# Minibinder substitutions against the ferric uptake regulation protein

The target is the ferric uptake regulation protein from Alphaproteobacteria.

Target sequence: MHSRGKMWQAEVLDILRRRHGPVSAYDVLETLRKTHKNISPTTIYRALSALTKSGQVHRVESLNAFIACQCERHQHASILSICEQCGSVEESVDPDLVKGLSSVICKSGFSPMRHVIEVLGTCGSCRTGKAQS

Starting minibinder: GFESVEEMAAFFRRNMSAMGREFKERGLARLLNPVYFKMMEAEAKGVSPEEYAREFRRALRRAKRRLSPEDFEELIRGMRELARRASQ

All structures and binding outcomes described here are computed predictions, not measurements.

## A44H

What happens when the binder's Ala44, in helix 2, becomes histidine?

Prediction: The variant scores below the starting design, which remains the working design. Neither has a reliably placed complex, so contacts cannot explain why exchanging a methyl group for a polar ring is unfavorable.

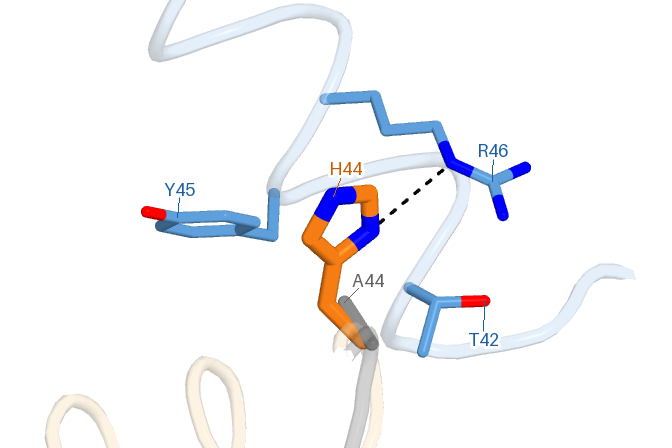
A44H near target Thr42, Tyr45 and Arg46, with the old side chain in gray, the new one in orange and target residues in blue. These views use one predicted model apiece and draw its polar contacts as dashes; the text follows the consensus of the predictions, so the two can differ.

## Y36M

How does the binder fare with methionine in place of Tyr36, in helix 2?

Prediction: It scores about level with the working design, and Tyr36 stays. The binding arrangement is uncertain with either the aromatic ring or the flexible chain, so the tie says little about this position.

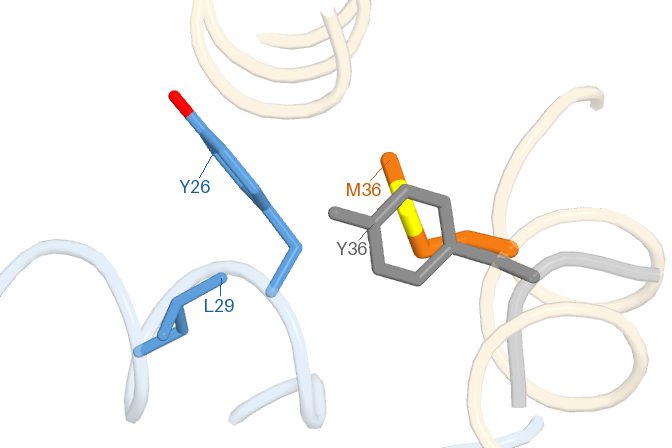
Y36M with target Tyr26 and Leu29.

## P34Q

What follows from replacing Pro34, in binder helix 2, with glutamine?

Prediction: This variant scores above the starting design and becomes the working design. The model now settles on a placement for the binder, in which Gln34 just brushes target Asn64. So light a contact is unlikely to explain the gain. Proline lacks a backbone amide hydrogen and restricts the chain, so removing it may let the helix take a more suitable shape.

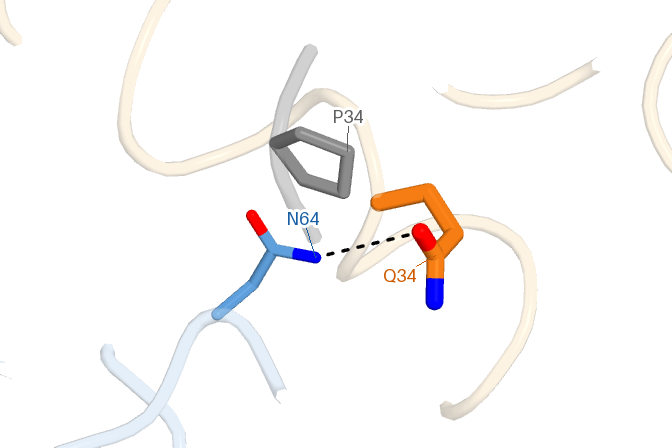
P34Q with target Asn64.

## F37S

What is the effect of serine in place of Phe37, in binder helix 2?

Prediction: The result falls far below the working design, and Phe37 is kept. Its ring packs against target Ala25, Tyr45, Leu48, Arg59 and Phe66, a largely hydrophobic patch spanning helices and strands. With serine, the complex has no dependable arrangement. A small polar side chain probably leaves this patch uncovered and removes an anchor.

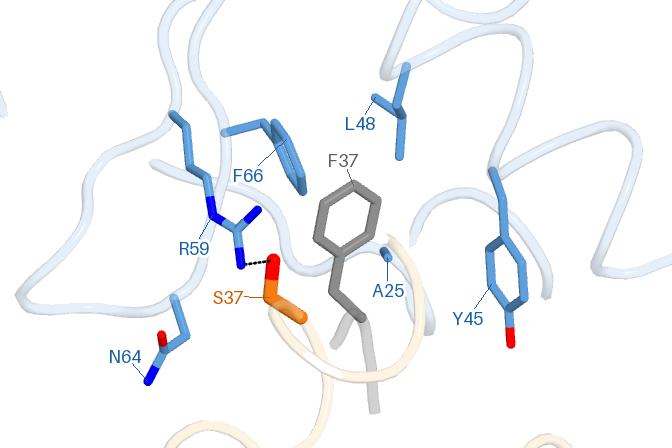
F37S with target Ala25, Tyr45, Leu48, Arg59, Asn64 and Phe66.

## G78A

How does the score respond when Gly78, in binder helix 4, becomes alanine?

Prediction: It is essentially unchanged, so the working design keeps Gly78. Neither residue makes lasting contact with the target. Alanine generally suits a helix better than glycine, but that brings no visible benefit here.

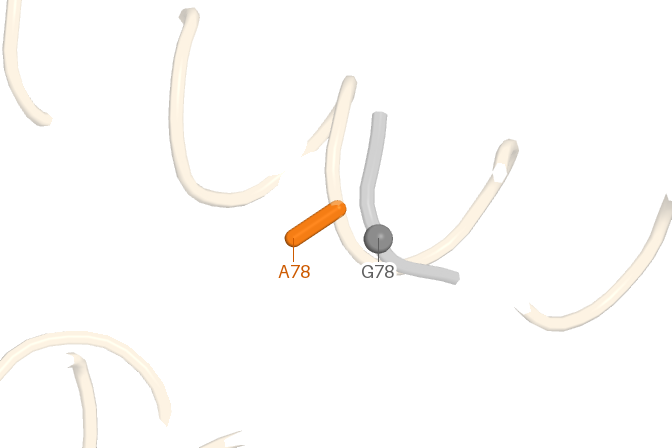
G78A, with no target residue close enough to be drawn.

## F2E

What happens when glutamate replaces Phe2, in binder helix 1?

Prediction: The variant scores above the working design, and F2E is carried forward alongside P34Q. Contacts do not explain this, since neither side chain consistently reaches the target. The effect may lie within the binder, as a negative charge near the start of a helix tends to stabilize it.

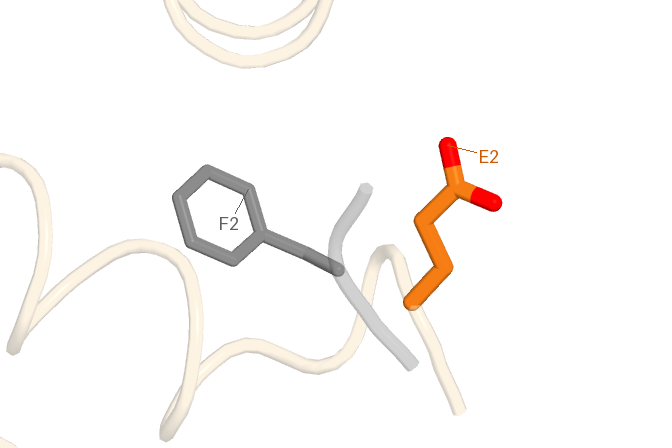
F2E, with no target residue close enough to be drawn.

## Q34F

Where does the design land with phenylalanine in place of Gln34, in binder helix 2?

Prediction: It lands below the working design, which retains Gln34. Glutamine grazes target Ser62 and Asn64, while phenylalanine grazes only Asn64. The ring seems to find nothing to pack into at this polar edge, although such faint contacts are weak evidence for a cause.

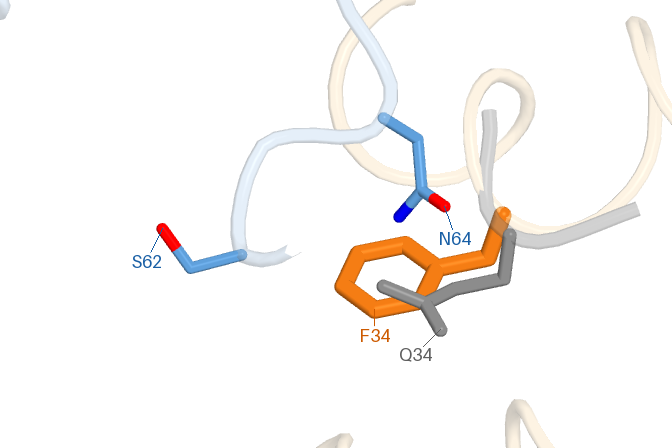
Q34F with target Ser62 and Asn64.

## S17V

What comes of exchanging Ser17, in binder helix 1, for valine?

Prediction: The variant scores far above the working design and takes its place. Serine forms a hydrogen bond with target Arg33, whereas valine packs against both Arg33 and Pro41. Elsewhere, binder Met40 gains packing against target Tyr45.

Valine's methyl groups suit a proline ring and the hydrocarbon part of arginine. A hydrogen bond that competes with water can be worth less than such nonpolar contact, and the new Met40 contact suggests that helix 2 also sits more snugly.

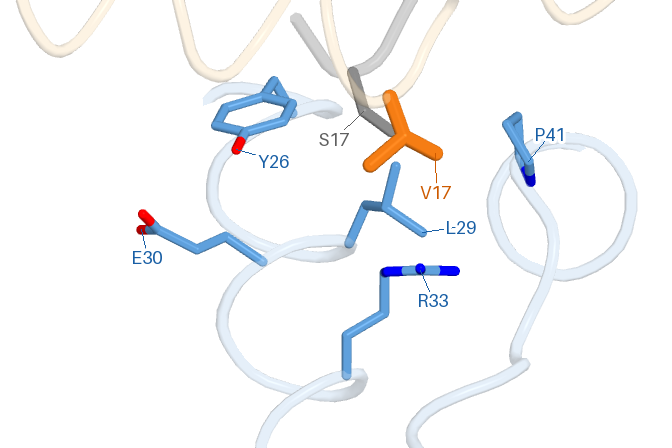
S17V with target Tyr26, Leu29, Glu30, Arg33 and Pro41.

## F37M

How does methionine compare with Phe37, in binder helix 2?

Prediction: Methionine scores far below phenylalanine, so Phe37 stays. It still packs against target Tyr45, Leu48 and Phe66, but loses the ring's contact with Ala25. The hydrogen bond from the backbone of binder Arg21 to target Tyr26 also disappears. Together with F37S, this suggests that the patch needs the breadth and rigidity of a ring as well as hydrophobicity.

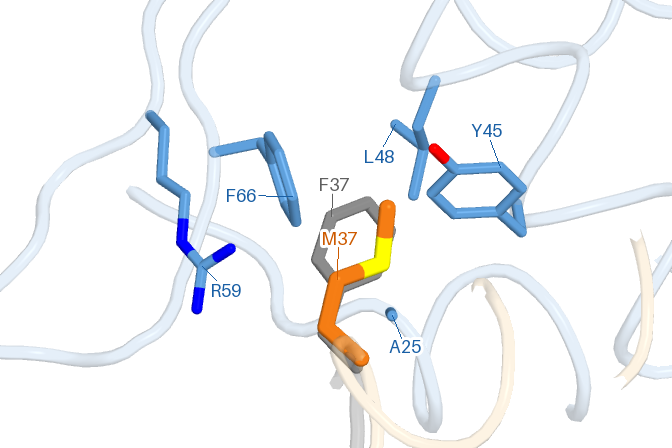
F37M with target Ala25, Tyr45, Leu48, Arg59 and Phe66.

## A44I

What does isoleucine do in place of Ala44, in binder helix 2?

Prediction: It drops the score far below that of the working design and is not adopted. Alanine packs against target Thr42 and Tyr45, while the isoleucine variant cannot be placed with confidence. As histidine also scores lower, the likely problem is limited room where the two helices meet.

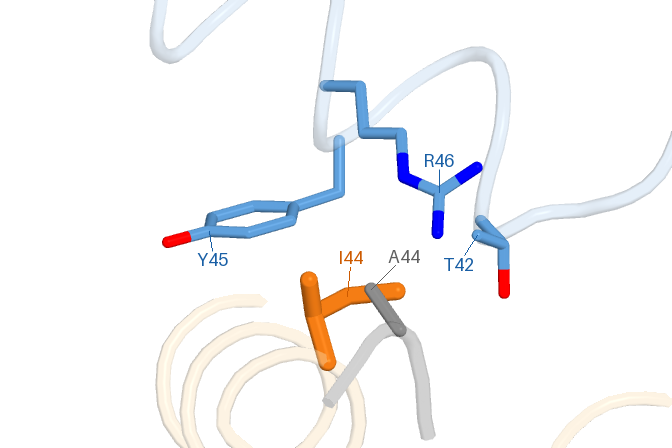
A44I with target Thr42, Tyr45 and Arg46.

## E41D

What is the outcome when Glu41, in binder helix 2, becomes aspartate?

Prediction: The variant comes in far below the working design, and Glu41 remains. Glutamate packs against target Tyr45, but with aspartate the complex loses its well-defined arrangement. The charge is the same, so the missing methylene group probably matters. It may provide the reach to lie against the tyrosine ring, and aspartate is also less comfortable in a helix.

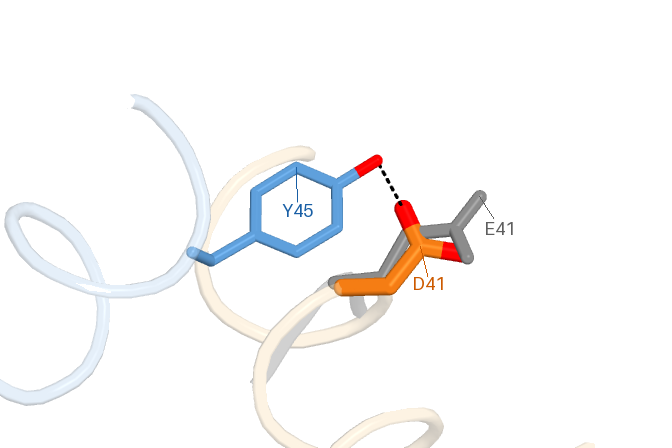
E41D with target Tyr45.

## R66N

How does the design respond to asparagine in place of Arg66, in binder helix 3?

Prediction: The two versions score about the same, and the working design keeps Arg66. Arginine forms a hydrogen bond with the backbone of target Glu61, while the shorter asparagine makes no persistent target contact. That bond therefore appears to contribute little to predicted binding.

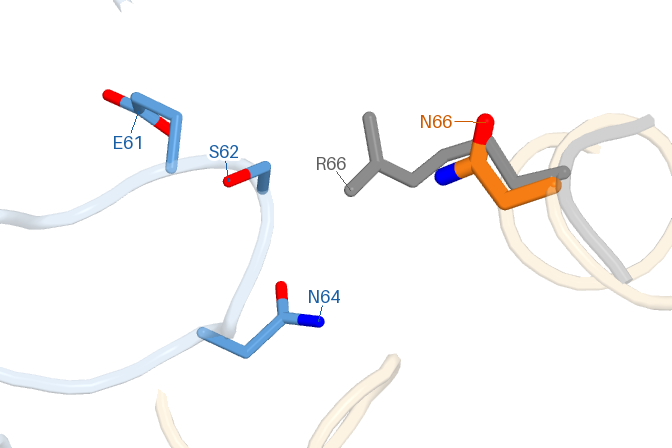
R66N with target Glu61, Ser62 and Asn64.

## N33F

What happens when phenylalanine replaces Asn33, in binder helix 2?

Prediction: This variant scores below the working design, so Asn33 is retained. Asparagine lightly touches target Ser24 and Asn64, whereas phenylalanine packs against Ser24 and Tyr26. The added packing does not account for a lower score. Perhaps the ring crowds this partly polar area or disturbs the binder's own structure.

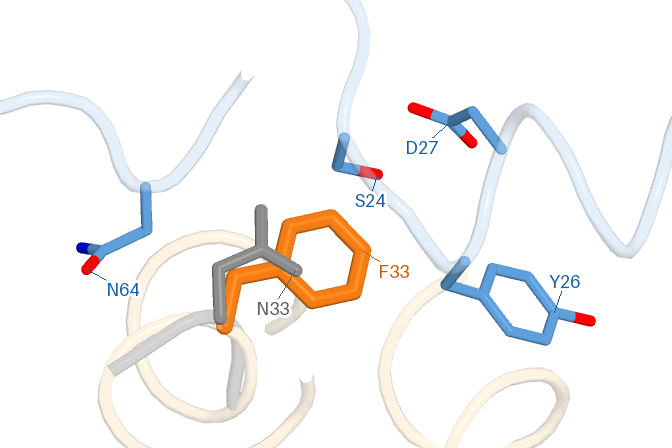
N33F with target Ser24, Tyr26, Asp27 and Asn64.

## A44G

How does glycine fare in place of Ala44, in binder helix 2?

Prediction: Glycine scores below alanine, and Ala44 stays. Packing against target Thr42 and Tyr45 gives way to glancing contact with Thr42 and Arg46, and binder Met40 loses its packing against Tyr45. Alanine's methyl group seems to fill a small space that glycine leaves empty. Glycine may also loosen the helix.

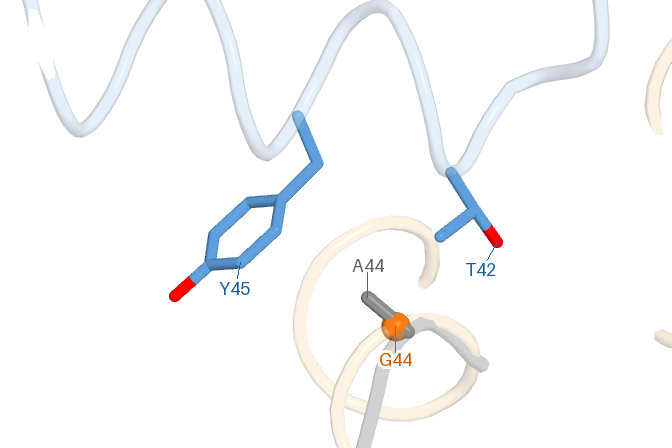
A44G with target Thr42 and Tyr45.

## A44P

What follows when the binder's Ala44 becomes proline?

Prediction: The score ends up far below that of the working design, which keeps Ala44. Alanine's fit against target Thr42 and Tyr45 is replaced by an uncertain binding arrangement. Proline probably distorts helix 2 and adds bulk in a tight spot. The results at this position all suggest a need for a small side chain on a regular helix.

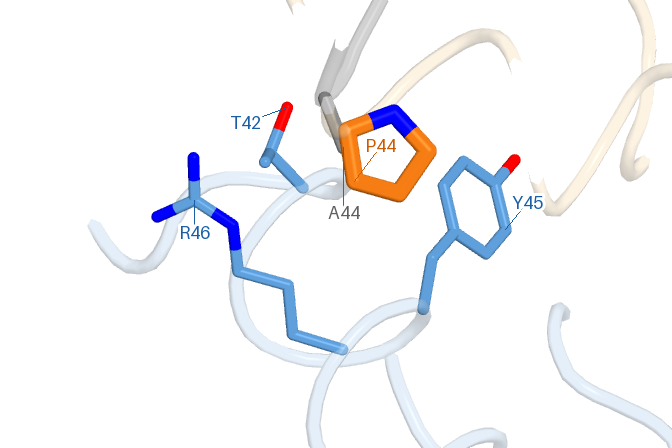
A44P with target Thr42, Tyr45 and Arg46.

## Q34F with Val17 present

How does phenylalanine compare with the binder's Gln34 now that the working design carries S17V?

Prediction: This time the variant scores roughly level with the working design, and Gln34 is kept. Both side chains only skim target Asn64. The earlier penalty may depend on the rest of the binder or reflect variation between predictions. In neither setting does the ring gain useful packing.

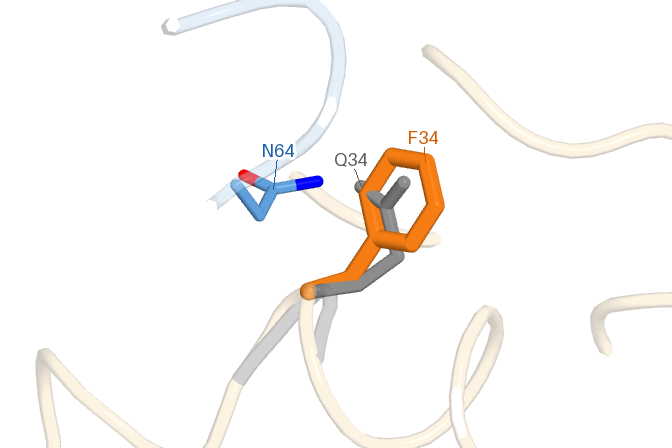
Q34F with target Asn64.

## G20S

What is the effect of changing Gly20, in binder helix 1, to serine?

Prediction: The variant scores far below the working design, so Gly20 remains. Glycine makes only slight contact with target Tyr26. Serine packs against it, and binder Ala29 gains contact with it too, but the backbone hydrogen bond from binder Arg21 to Tyr26 is lost. Even a small side chain may prevent the close approach that this bond needs. F37M loses the same bond, also with a large drop.

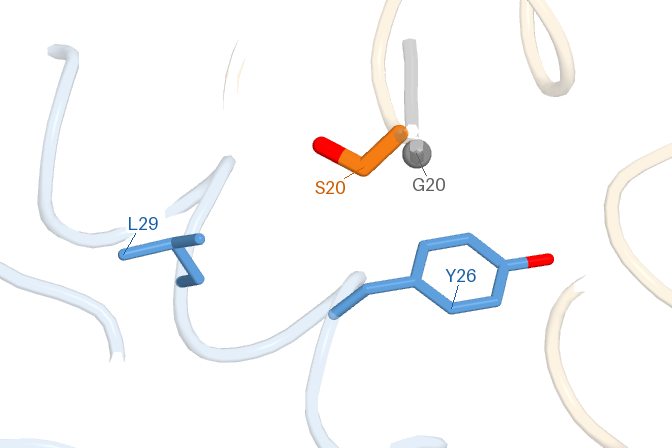
G20S with target Tyr26 and Leu29.

## E41F

Where does phenylalanine in place of Glu41, in binder helix 2, leave the design?

Prediction: It leaves it far below the working design, and Glu41 is retained. Glutamate packs against target Tyr45, while the phenylalanine variant has no reliable placement. An aromatic neighbor thus does not guarantee a good place for another ring. Since aspartate also fares badly, the position may need glutamate's combination of length, slimness and a polar tip.

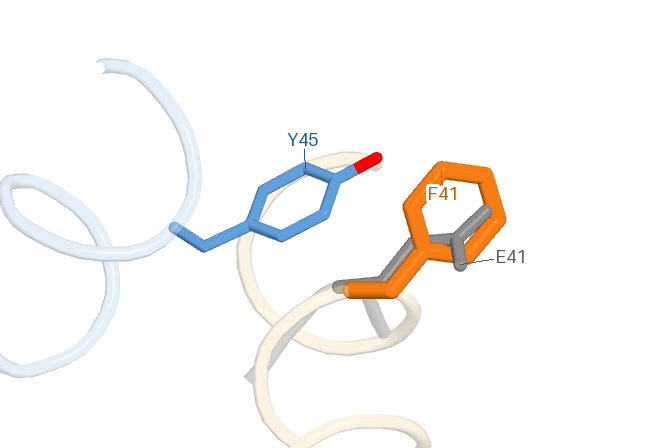
E41F with target Tyr45.

## The final design

The best design overall carries F2E, S17V and P34Q. It scores far above the start, and its interface is predicted with confidence.

Final sequence: GEESVEEMAAFFRRNMVAMGREFKERGLARLLNQVYFKMMEAEAKGVSPEEYAREFRRALRRAKRRLSPEDFEELIRGMRELARRASQ

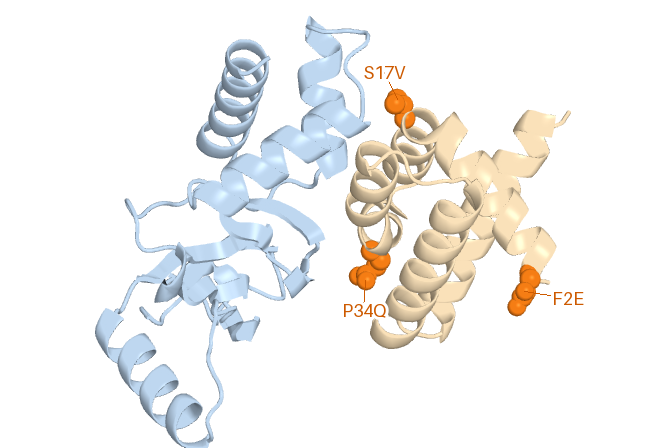
The whole final complex, with the target in pale blue, the binder in pale orange and side chains that differ from the start as orange spheres.

## What this target wants from a binder

The predictions favor an interface carried by two binder helices. On helix 2, they favor an aromatic Phe37 covering target Ala25, Tyr45, Leu48 and Phe66, a long polar Glu41 against Tyr45, and a small Ala44 against Thr42 and Tyr45. Binder Met40 packs against target Ala25, Leu29, Pro41, Ile44 and Tyr45, though no variant tests it. Binder Tyr36 lies against target Tyr26, but its only substitution comes before the interface is well defined.

On helix 1, they favor nonpolar Val17 against target Arg33 and Pro41, and Gly20, which appears to leave room for the binder's Arg21 backbone to bond with target Tyr26. Binder Met16 packs against target Pro41, and binder Lys24 packs against target Tyr26 and Glu30 and forms salt bridges with Asp27 and Glu30. Neither position is tested.

Beyond the main contacts, the predictions favor glutamate over phenylalanine at binder position 2 and glutamine over proline at 34, while the hydrogen bond from binder Arg66 appears dispensable. They argue against removing the binder's ring at 37, shortening or adding a ring at 41, placing bulk, glycine or proline at 44, and adding contact through serine at 20 or phenylalanine at 33.